The surface that this binder covered had two neighbouring parts. One was a helical face, where alanine and leucine side chains lay among acidic ones. The other was a stretch of strand and loop that presented two adjacent tyrosines, with a lysine and an aspartate nearby. They belonged to the protein archease from Candidatus Bipolaricaulota.

The target sequence was: MMPYEILEHEADAGVRGIGSSLEEAFCEAARGMFSLMVDLEEVRPERAVPVAVEAETLEVLFVSWLGELLALRDLEGMVFSQFEVKIKKADGGWALEGKAYGEPLDPARHKPAVEVKAATYYGVKVGKDDGRYIAQCVVDL

The starting design, a minibinder of 66 residues, was: MKKKTFEERYEEFEEELEKEYEFLEEKIAEVLEKNPGDDEKAFLIILSYIDQFITKVRYLLKKLLQ

Here is the predicted structure of the unmutated complex.
Amino acid sequence: MMPYEILEHEADAGVRGIGSSLEEAFCEAARGMFSLMVDLEEVRPERAVPVAVEAETLEVLFVSWLGELLALRDLEGMVFSQFEVKIKKADGGWALEGKAYGEPLDPARHKPAVEVKAATYYGVKVGKDDGRYIAQCVVDL
Amino acid sequence: MKKKTFEERYEEFEEELEKEYEFLEEKIAEVLEKNPGDDEKAFLIILSYIDQFITKVRYLLKKLLQ
Repeated sequence: MMPYEILEHEADAGVRGIGSSLEEAFCEAARGMFSLMVDLEEVRPERAVPVAVEAETLEVLFVSWLGELLALRDLEGMVFSQFEVKIKKADGGWALEGKAYGEPLDPARHKPAVEVKAATYYGVKVGKDDGRYIAQCVVDL
Repeated sequence: MKKKTFEERYEEFEEELEKEYEFLEEKIAEVLEKNPGDDEKAFLIILSYIDQFITKVRYLLKKLLQ
């Protein structure tokens, strides 16, 4: 007789940015996401790539922010280690303008690990928690 | 160096778009297979891949239209 087993396989990760501002939380979440993929300490912030997104809610803005970074990673062949954003309330929602700083992927130096395939709406939360801002979601590996 | 013609860029656009669509199809099937019985989770993840596809198509269009 064989009992059934349900195994939780290695699947997805949660990323959470925490900061004294919403902008800081978004930047730290992006750092967390890239830390899953590469050795961040080895990623030189030599080239800036602009990012702009708009959304109706902060939650969608956050997932869109991370999604743009992944698209730029794919299109530019880059990895990023530092970020700047400004977030403003706009008519009908929110706007983000920012920059991602990094360099072309160097497999020997950056030691790539898992690939993040998408930032997802699953588990998304953006807001203030215990006096600090948080921004989090599940990323699909 | 000689710039690519619009026709050459359009052929590249079509090839890259087809590749992105095939990726989306594969991810949808994979997400459904990985999450049997959890329709809400599968829906949210699939929506995320649909948005990612649209983002990539937008960048492909910018490249085509310069």

All structures here were computed, and every effect on binding was a prediction drawn from the modelled interface, with nothing measured. The binder met the target mainly through its second helix. Each trial made one substitution in the current lead, meaning the best design so far, and was judged against it.

The first trial, K34R, was predicted to be neutral for binding. On the binder's first helix, K34 had no steady contact with the target, whereas arginine formed salt bridges with target D12 and D140. New charge pairs evidently did not guarantee a gain, and the starting design remained the current lead.

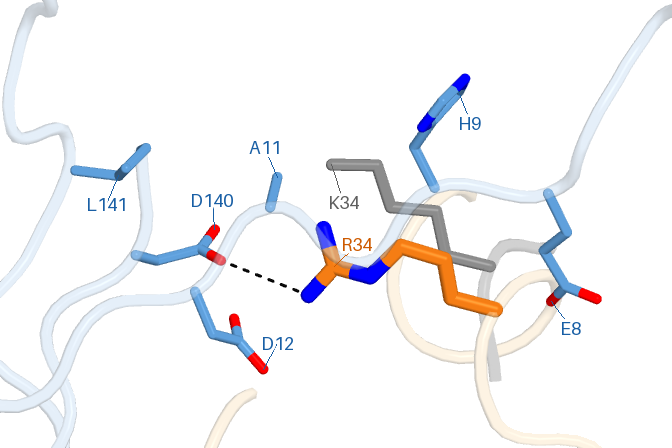
K34R near target D12 and D140, with the old side chain in gray, the new one in orange and target residues in blue. Here and below, any dashes link polar atoms that lie close in one sampled model; the text goes by what most predictions agree on, which may be fewer bonds.

For Y49M, on the second helix, the predicted outcome was a large loss of affinity. The tyrosine had rested against target A118 and D140 and hydrogen-bonded to D140. With methionine, the binder could not be placed reliably. The ring, the hydroxyl or both probably mattered, and the tyrosine stayed.

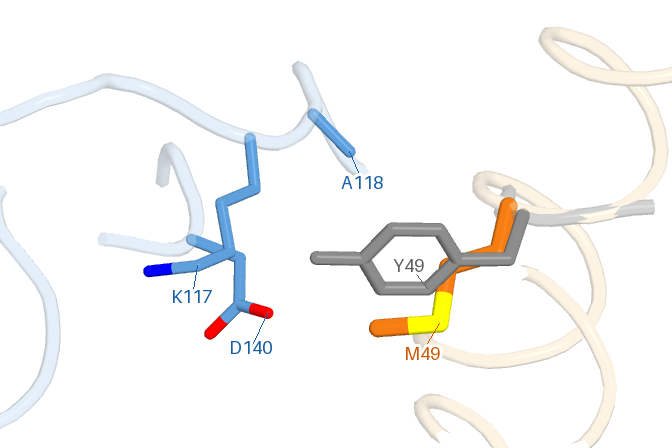
Y49M laid onto the earlier design's pose, beside target K117, A118 and D140.

The S48Y variant was modelled as a far weaker binder than the current lead. This second-helix serine had nestled against target T120 and Y121, hydrogen-bonding to the backbone of Y121. The variant found no convincing pose, plausibly because a site so near the target's main chain had no room for a ring.

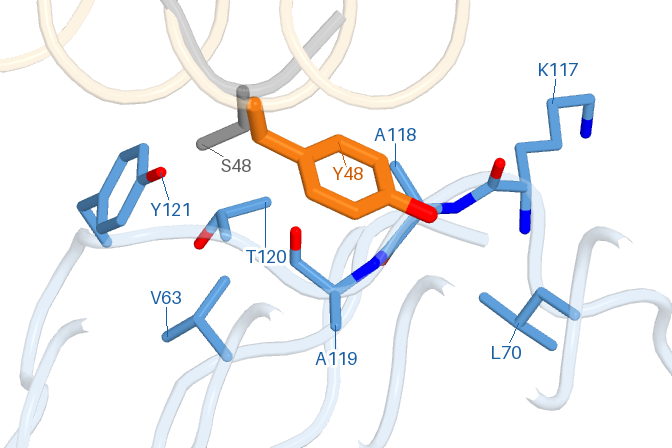
S48Y superposed on the earlier pose, with target A119, T120 and Y121.

In the D51P variant, predicted recognition of the target was poorer. The aspartate had touched target Y121 and hydrogen-bonded to it, and with proline the binder's placement became uncertain. Proline lacks the backbone amide hydrogen that a helix relies on, so it may have distorted the second helix itself.

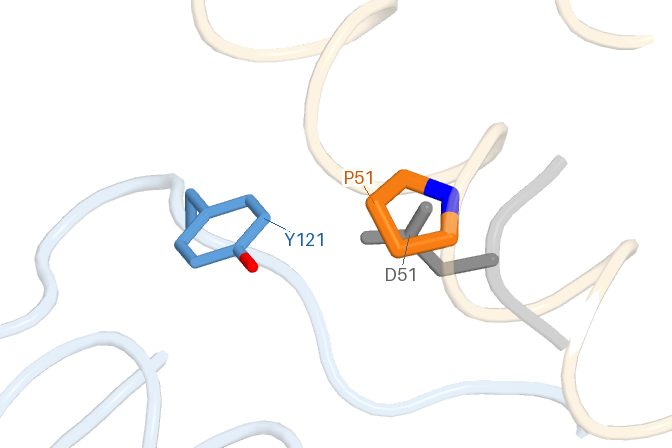
D51P beside target Y121.

Y59F was predicted to leave binding about the same, and it was not kept. Further along the second helix, the tyrosine had lain across target A71, L72 and L75 and hydrogen-bonded to E68. Phenylalanine gave up that bond but touched all the same residues, suggesting that the ring did most of the work.

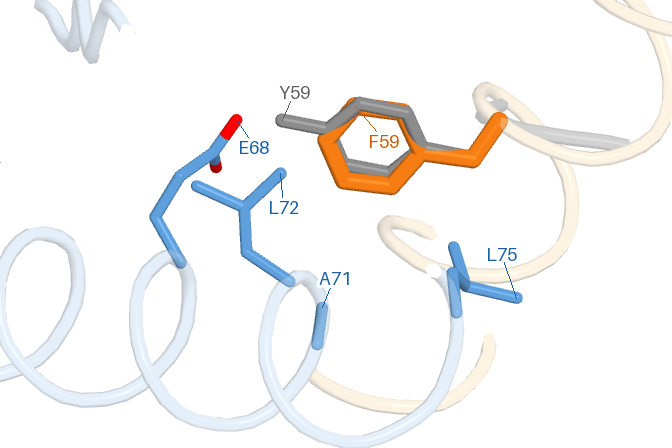
Y59F with target E68, A71, L72 and L75.

For L44S, the prediction was a steep fall in affinity. The leucine, early in the second helix, had leaned on target Y121 and Y122, and the serine variant had no dependable pose. A small polar side chain presumably could not cover those aromatic rings as leucine had.

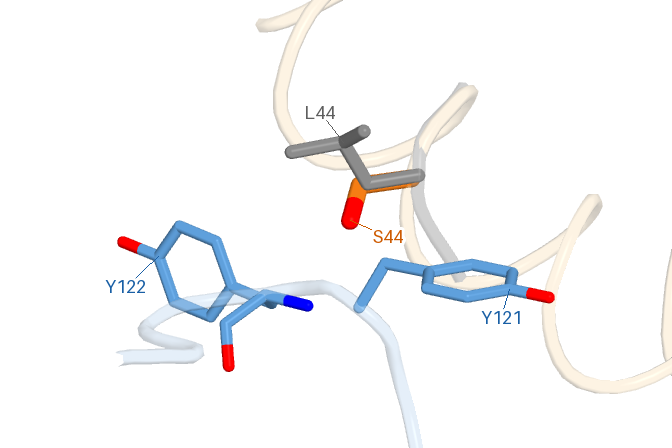
L44S laid onto the earlier pose, next to target Y121 and Y122.

The K63R variant came out as a stronger predicted binder and became the current lead. Near the end of the second helix, the lysine had made no lasting contact. Arginine lay against target L75 and hydrogen-bonded to its backbone, while binder T55 gained contact with target E68 and binder K56 with target L75. The guanidinium group, a versatile hydrogen-bond donor, may have secured this end of the helix.

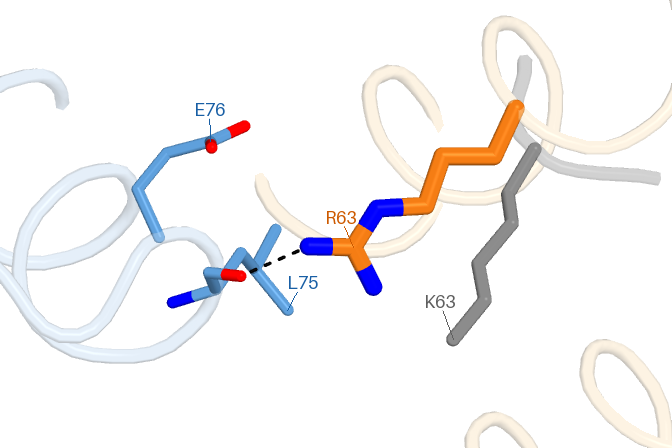
K63R near target L75 and E76.

When K34R was tried again, now alongside R63, predicted recognition was essentially unchanged. The lysine had only grazed target D140, and arginine formed a salt bridge with it. As before, the added bridge brought no clear advantage, and the lysine was retained.

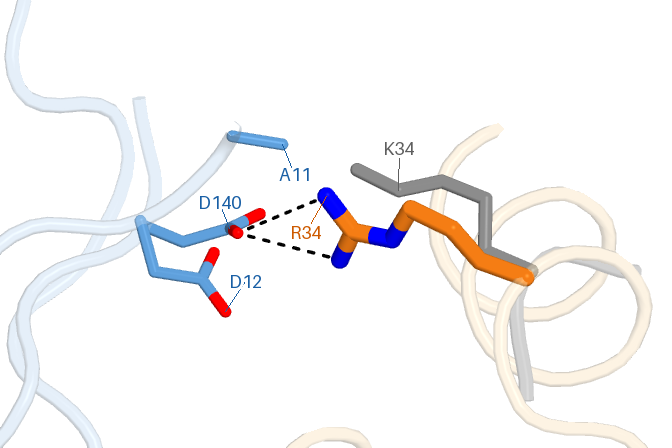
K34R with target A11, D12 and D140.

L47D was predicted to be detrimental to binding. This second-helix leucine had sat against target Y121, and with aspartate no reliable arrangement of the complex emerged. The likely cost was exchanging a nonpolar contact for a carboxylate, which is better solvated by water than by an aromatic ring.

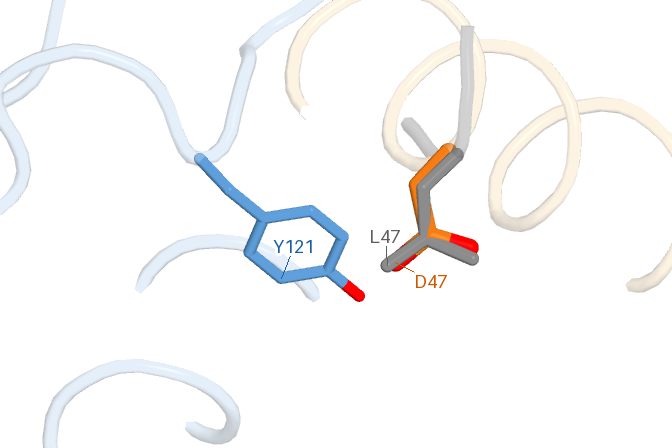
L47D superposed on the earlier pose, beside target Y121.

For K27M, on the first helix, the predicted outcome was a gain of affinity, and the substitution was carried forward with K63R. The lysine had formed a salt bridge with target D140, but in the starting design it had also sat near the positive charge of target K117. Methionine merely brushed K117, which now paired with binder E30, while binder T55 lost its contact with target E68. Relieving repulsion may have been worth more than the bridge given up.

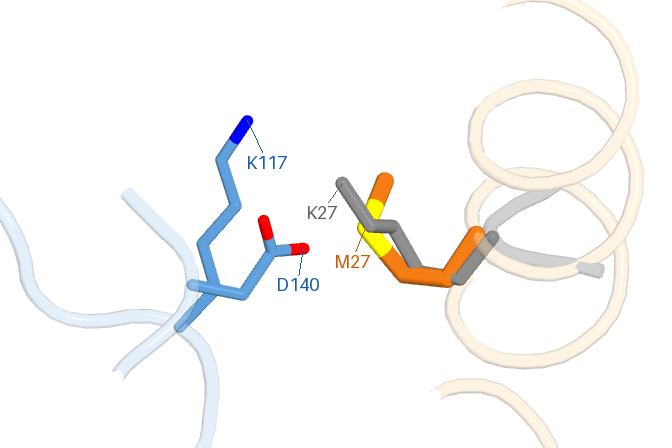
K27M near target K117 and D140.

The I45S variant was computed to bind far more weakly than the current lead. On the second helix, the isoleucine had pressed against target T120, whereas serine held no steady contact. Binder T55 regained its contact with target E68, but that apparently could not replace the nonpolar bulk lost at position 45.

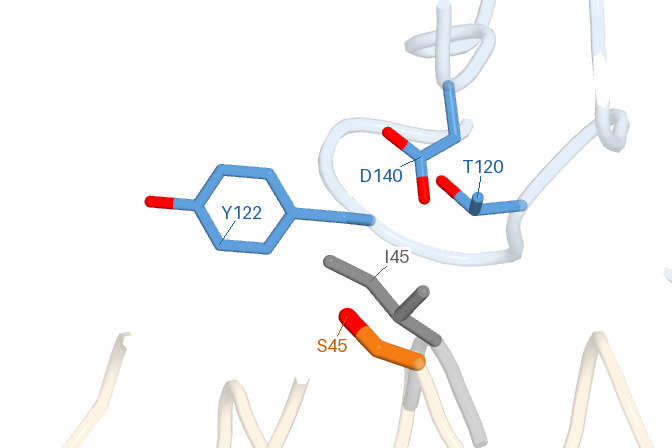
I45S with target T120, Y122 and D140.

In the K34N variant, predicted recognition was much poorer. In the current lead, binder K34 now formed a salt bridge with target D140, and the shorter, neutral asparagine left the binder without a trustworthy pose. Since arginine had twice been tolerated, a long, positive side chain seemed to be what mattered, perhaps especially once binder K27 was gone.

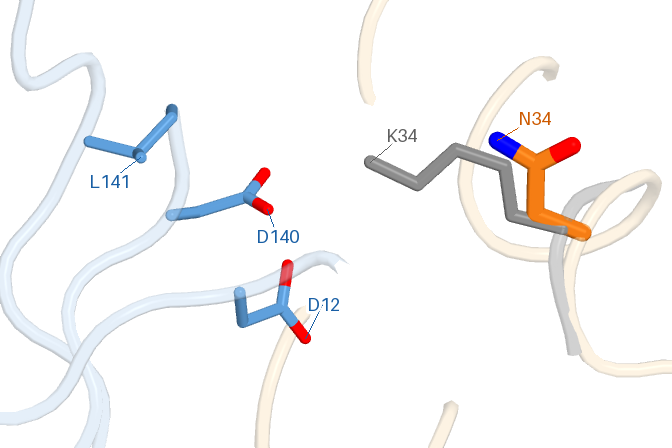
K34N laid onto the earlier pose, near target D12, D140 and L141.

F23Y was predicted to be neutral for binding and was not adopted. The first-helix phenylalanine had rested on target K117. Tyrosine touched that residue only lightly, and the contact between binder T55 and target E68 returned. The added hydroxyl appeared to offer no net benefit.

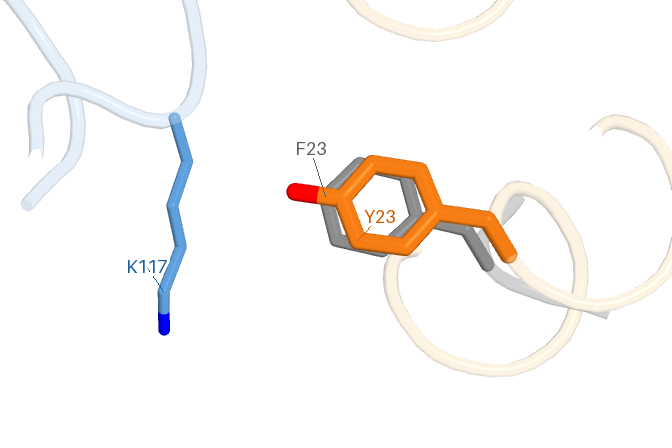
F23Y beside target K117.

For D51F, the prediction was higher affinity, and this variant became the current lead. Phenylalanine lost the aspartate's hydrogen bond to target Y121 but still lay against that residue, and binder T55 again met target E68. An aromatic neighbour probably suited the tyrosine better than a charged one. This also suggested that proline had suffered for reasons beyond the missing side-chain hydrogen bond.

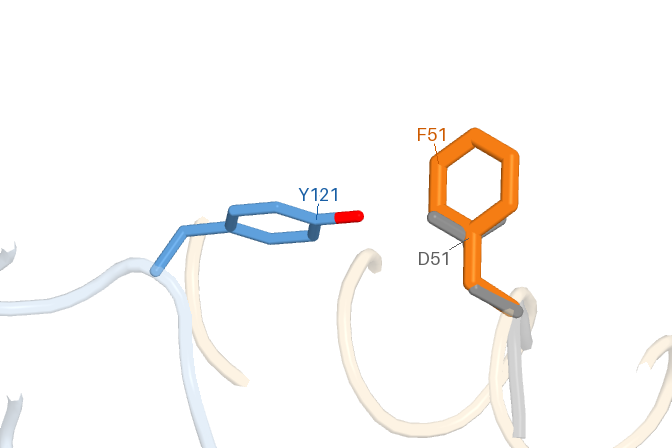
D51F beside target Y121.

The T55I variant was modelled as a stronger binder and took over as the current lead. In the middle of the second helix, threonine had touched target E68, and isoleucine reached G67 as well. Binder Q52 also changed partners, leaving target A118 and the backbone of K117 to contact G67 and hydrogen-bond to its backbone. Glycine leaves a hollow on a helix surface, which the larger nonpolar side chain may have filled, though the shift of Q52 could also have contributed.

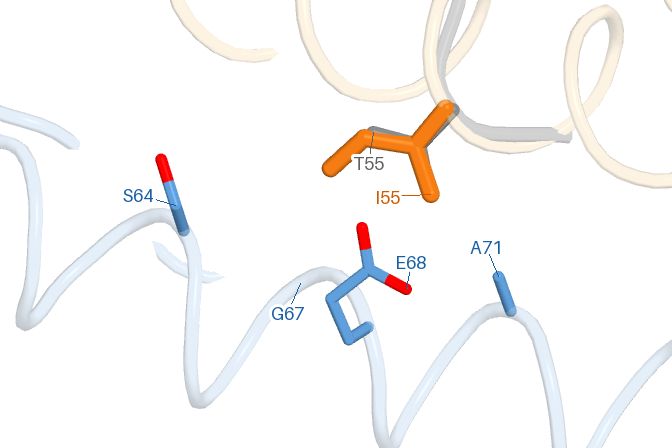
T55I with target S64, G67, E68 and A71.

In the K56L variant, predicted recognition fell sharply. This second-helix lysine had stretched along target A71 and D74 and formed a salt bridge with D74. With leucine the binder had no well-defined placement, implying that nonpolar bulk could not stand in for the lysine's reach and charge.

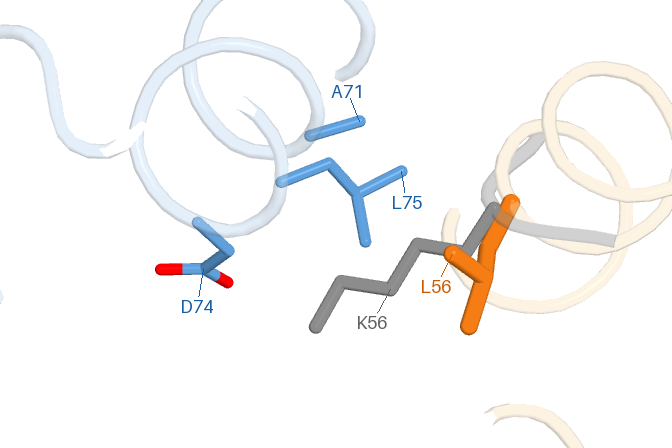
K56L superposed on the earlier pose, with target A71, D74 and L75.

S48D was predicted to be severely detrimental to binding. Serine had kept its contacts with target T120 and Y121, including the backbone hydrogen bond, while aspartate yielded no credible pose. Both an aromatic and an acidic replacement had now fared badly, pointing to a need for something small and uncharged.

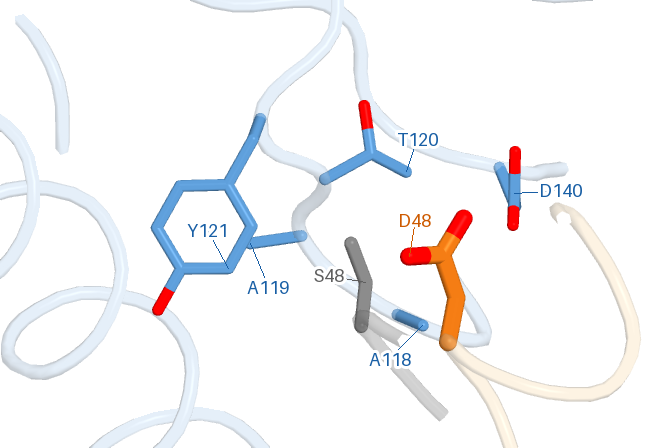
S48D among target A118, A119, T120 and Y121.

For K56E, the predicted outcome was a large loss of affinity. Glutamate put a negative charge where lysine had touched target A71 and paired with D74, and the complex could no longer be modelled with confidence. Repulsion was plausible, but the leucine result suggested that losing the lysine was damaging enough.

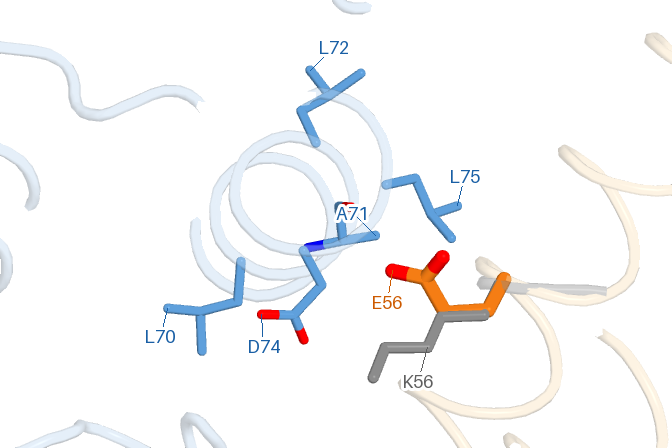
K56E laid onto the earlier pose, near target A71, D74 and L75.

The R58F variant was expected to bind more weakly than the current lead, and it was set aside. The second-helix arginine had formed a salt bridge with target E68, whereas phenylalanine found no steady partner. A ring had helped opposite a tyrosine, but it seemed to offer little beside this glutamate.

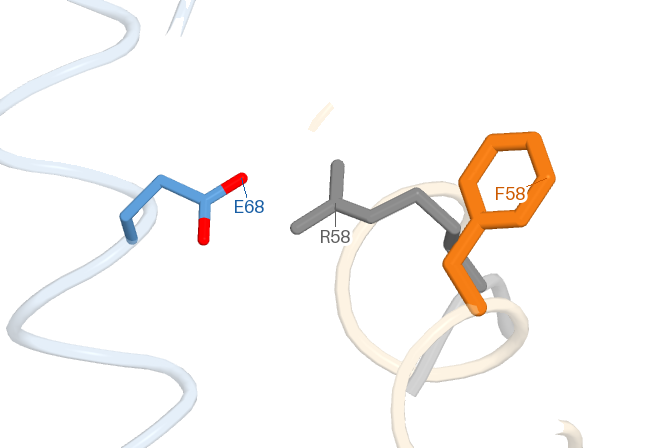
R58F beside target E68.

The best design overall therefore carried K27M, D51F, T55I and K63R. It was predicted to bind far better than the starting design, and its interface was modelled with confidence.

Its sequence was: MKKKTFEERYEEFEEELEKEYEFLEEMIAEVLEKNPGDDEKAFLIILSYIFQFIIKVRYLLKRLLQ

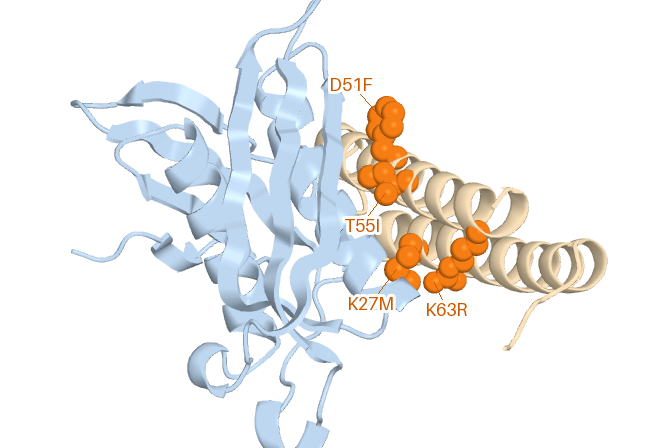
The whole final complex, with the target in pale blue, the binder in pale orange and the side chains that differ from the start as orange spheres.

Against this target, the predictions favored an unbroken helix spanning both parts of the surface. Over target T120, Y121 and Y122, they favored substantial nonpolar side chains at binder positions 44, 45, 47 and 51, surrounding a small serine at 48 that could reach the target's backbone. Beside these, binder Y49 supplied a ring and a hydrogen bond to target D140. On the target's helical face, the preference was for isoleucine at binder position 55, with either tyrosine or phenylalanine serving at 59.

Around that core, the predictions favored positive side chains facing acidic ones: binder K56 at target D74, binder R58 at target E68, and binder R63 at target E76 and the backbone of L75. On the first helix, they favored neutral methionine at 27, near target K117, and lysine or arginine at 34, although that position was not among the final design's steady contacts. The changes to avoid were small or charged residues in the nonpolar patch, bulk or charge at 48, methionine at 49, proline within the binding helix, and loss of the positive charge at 34, 56 or 58.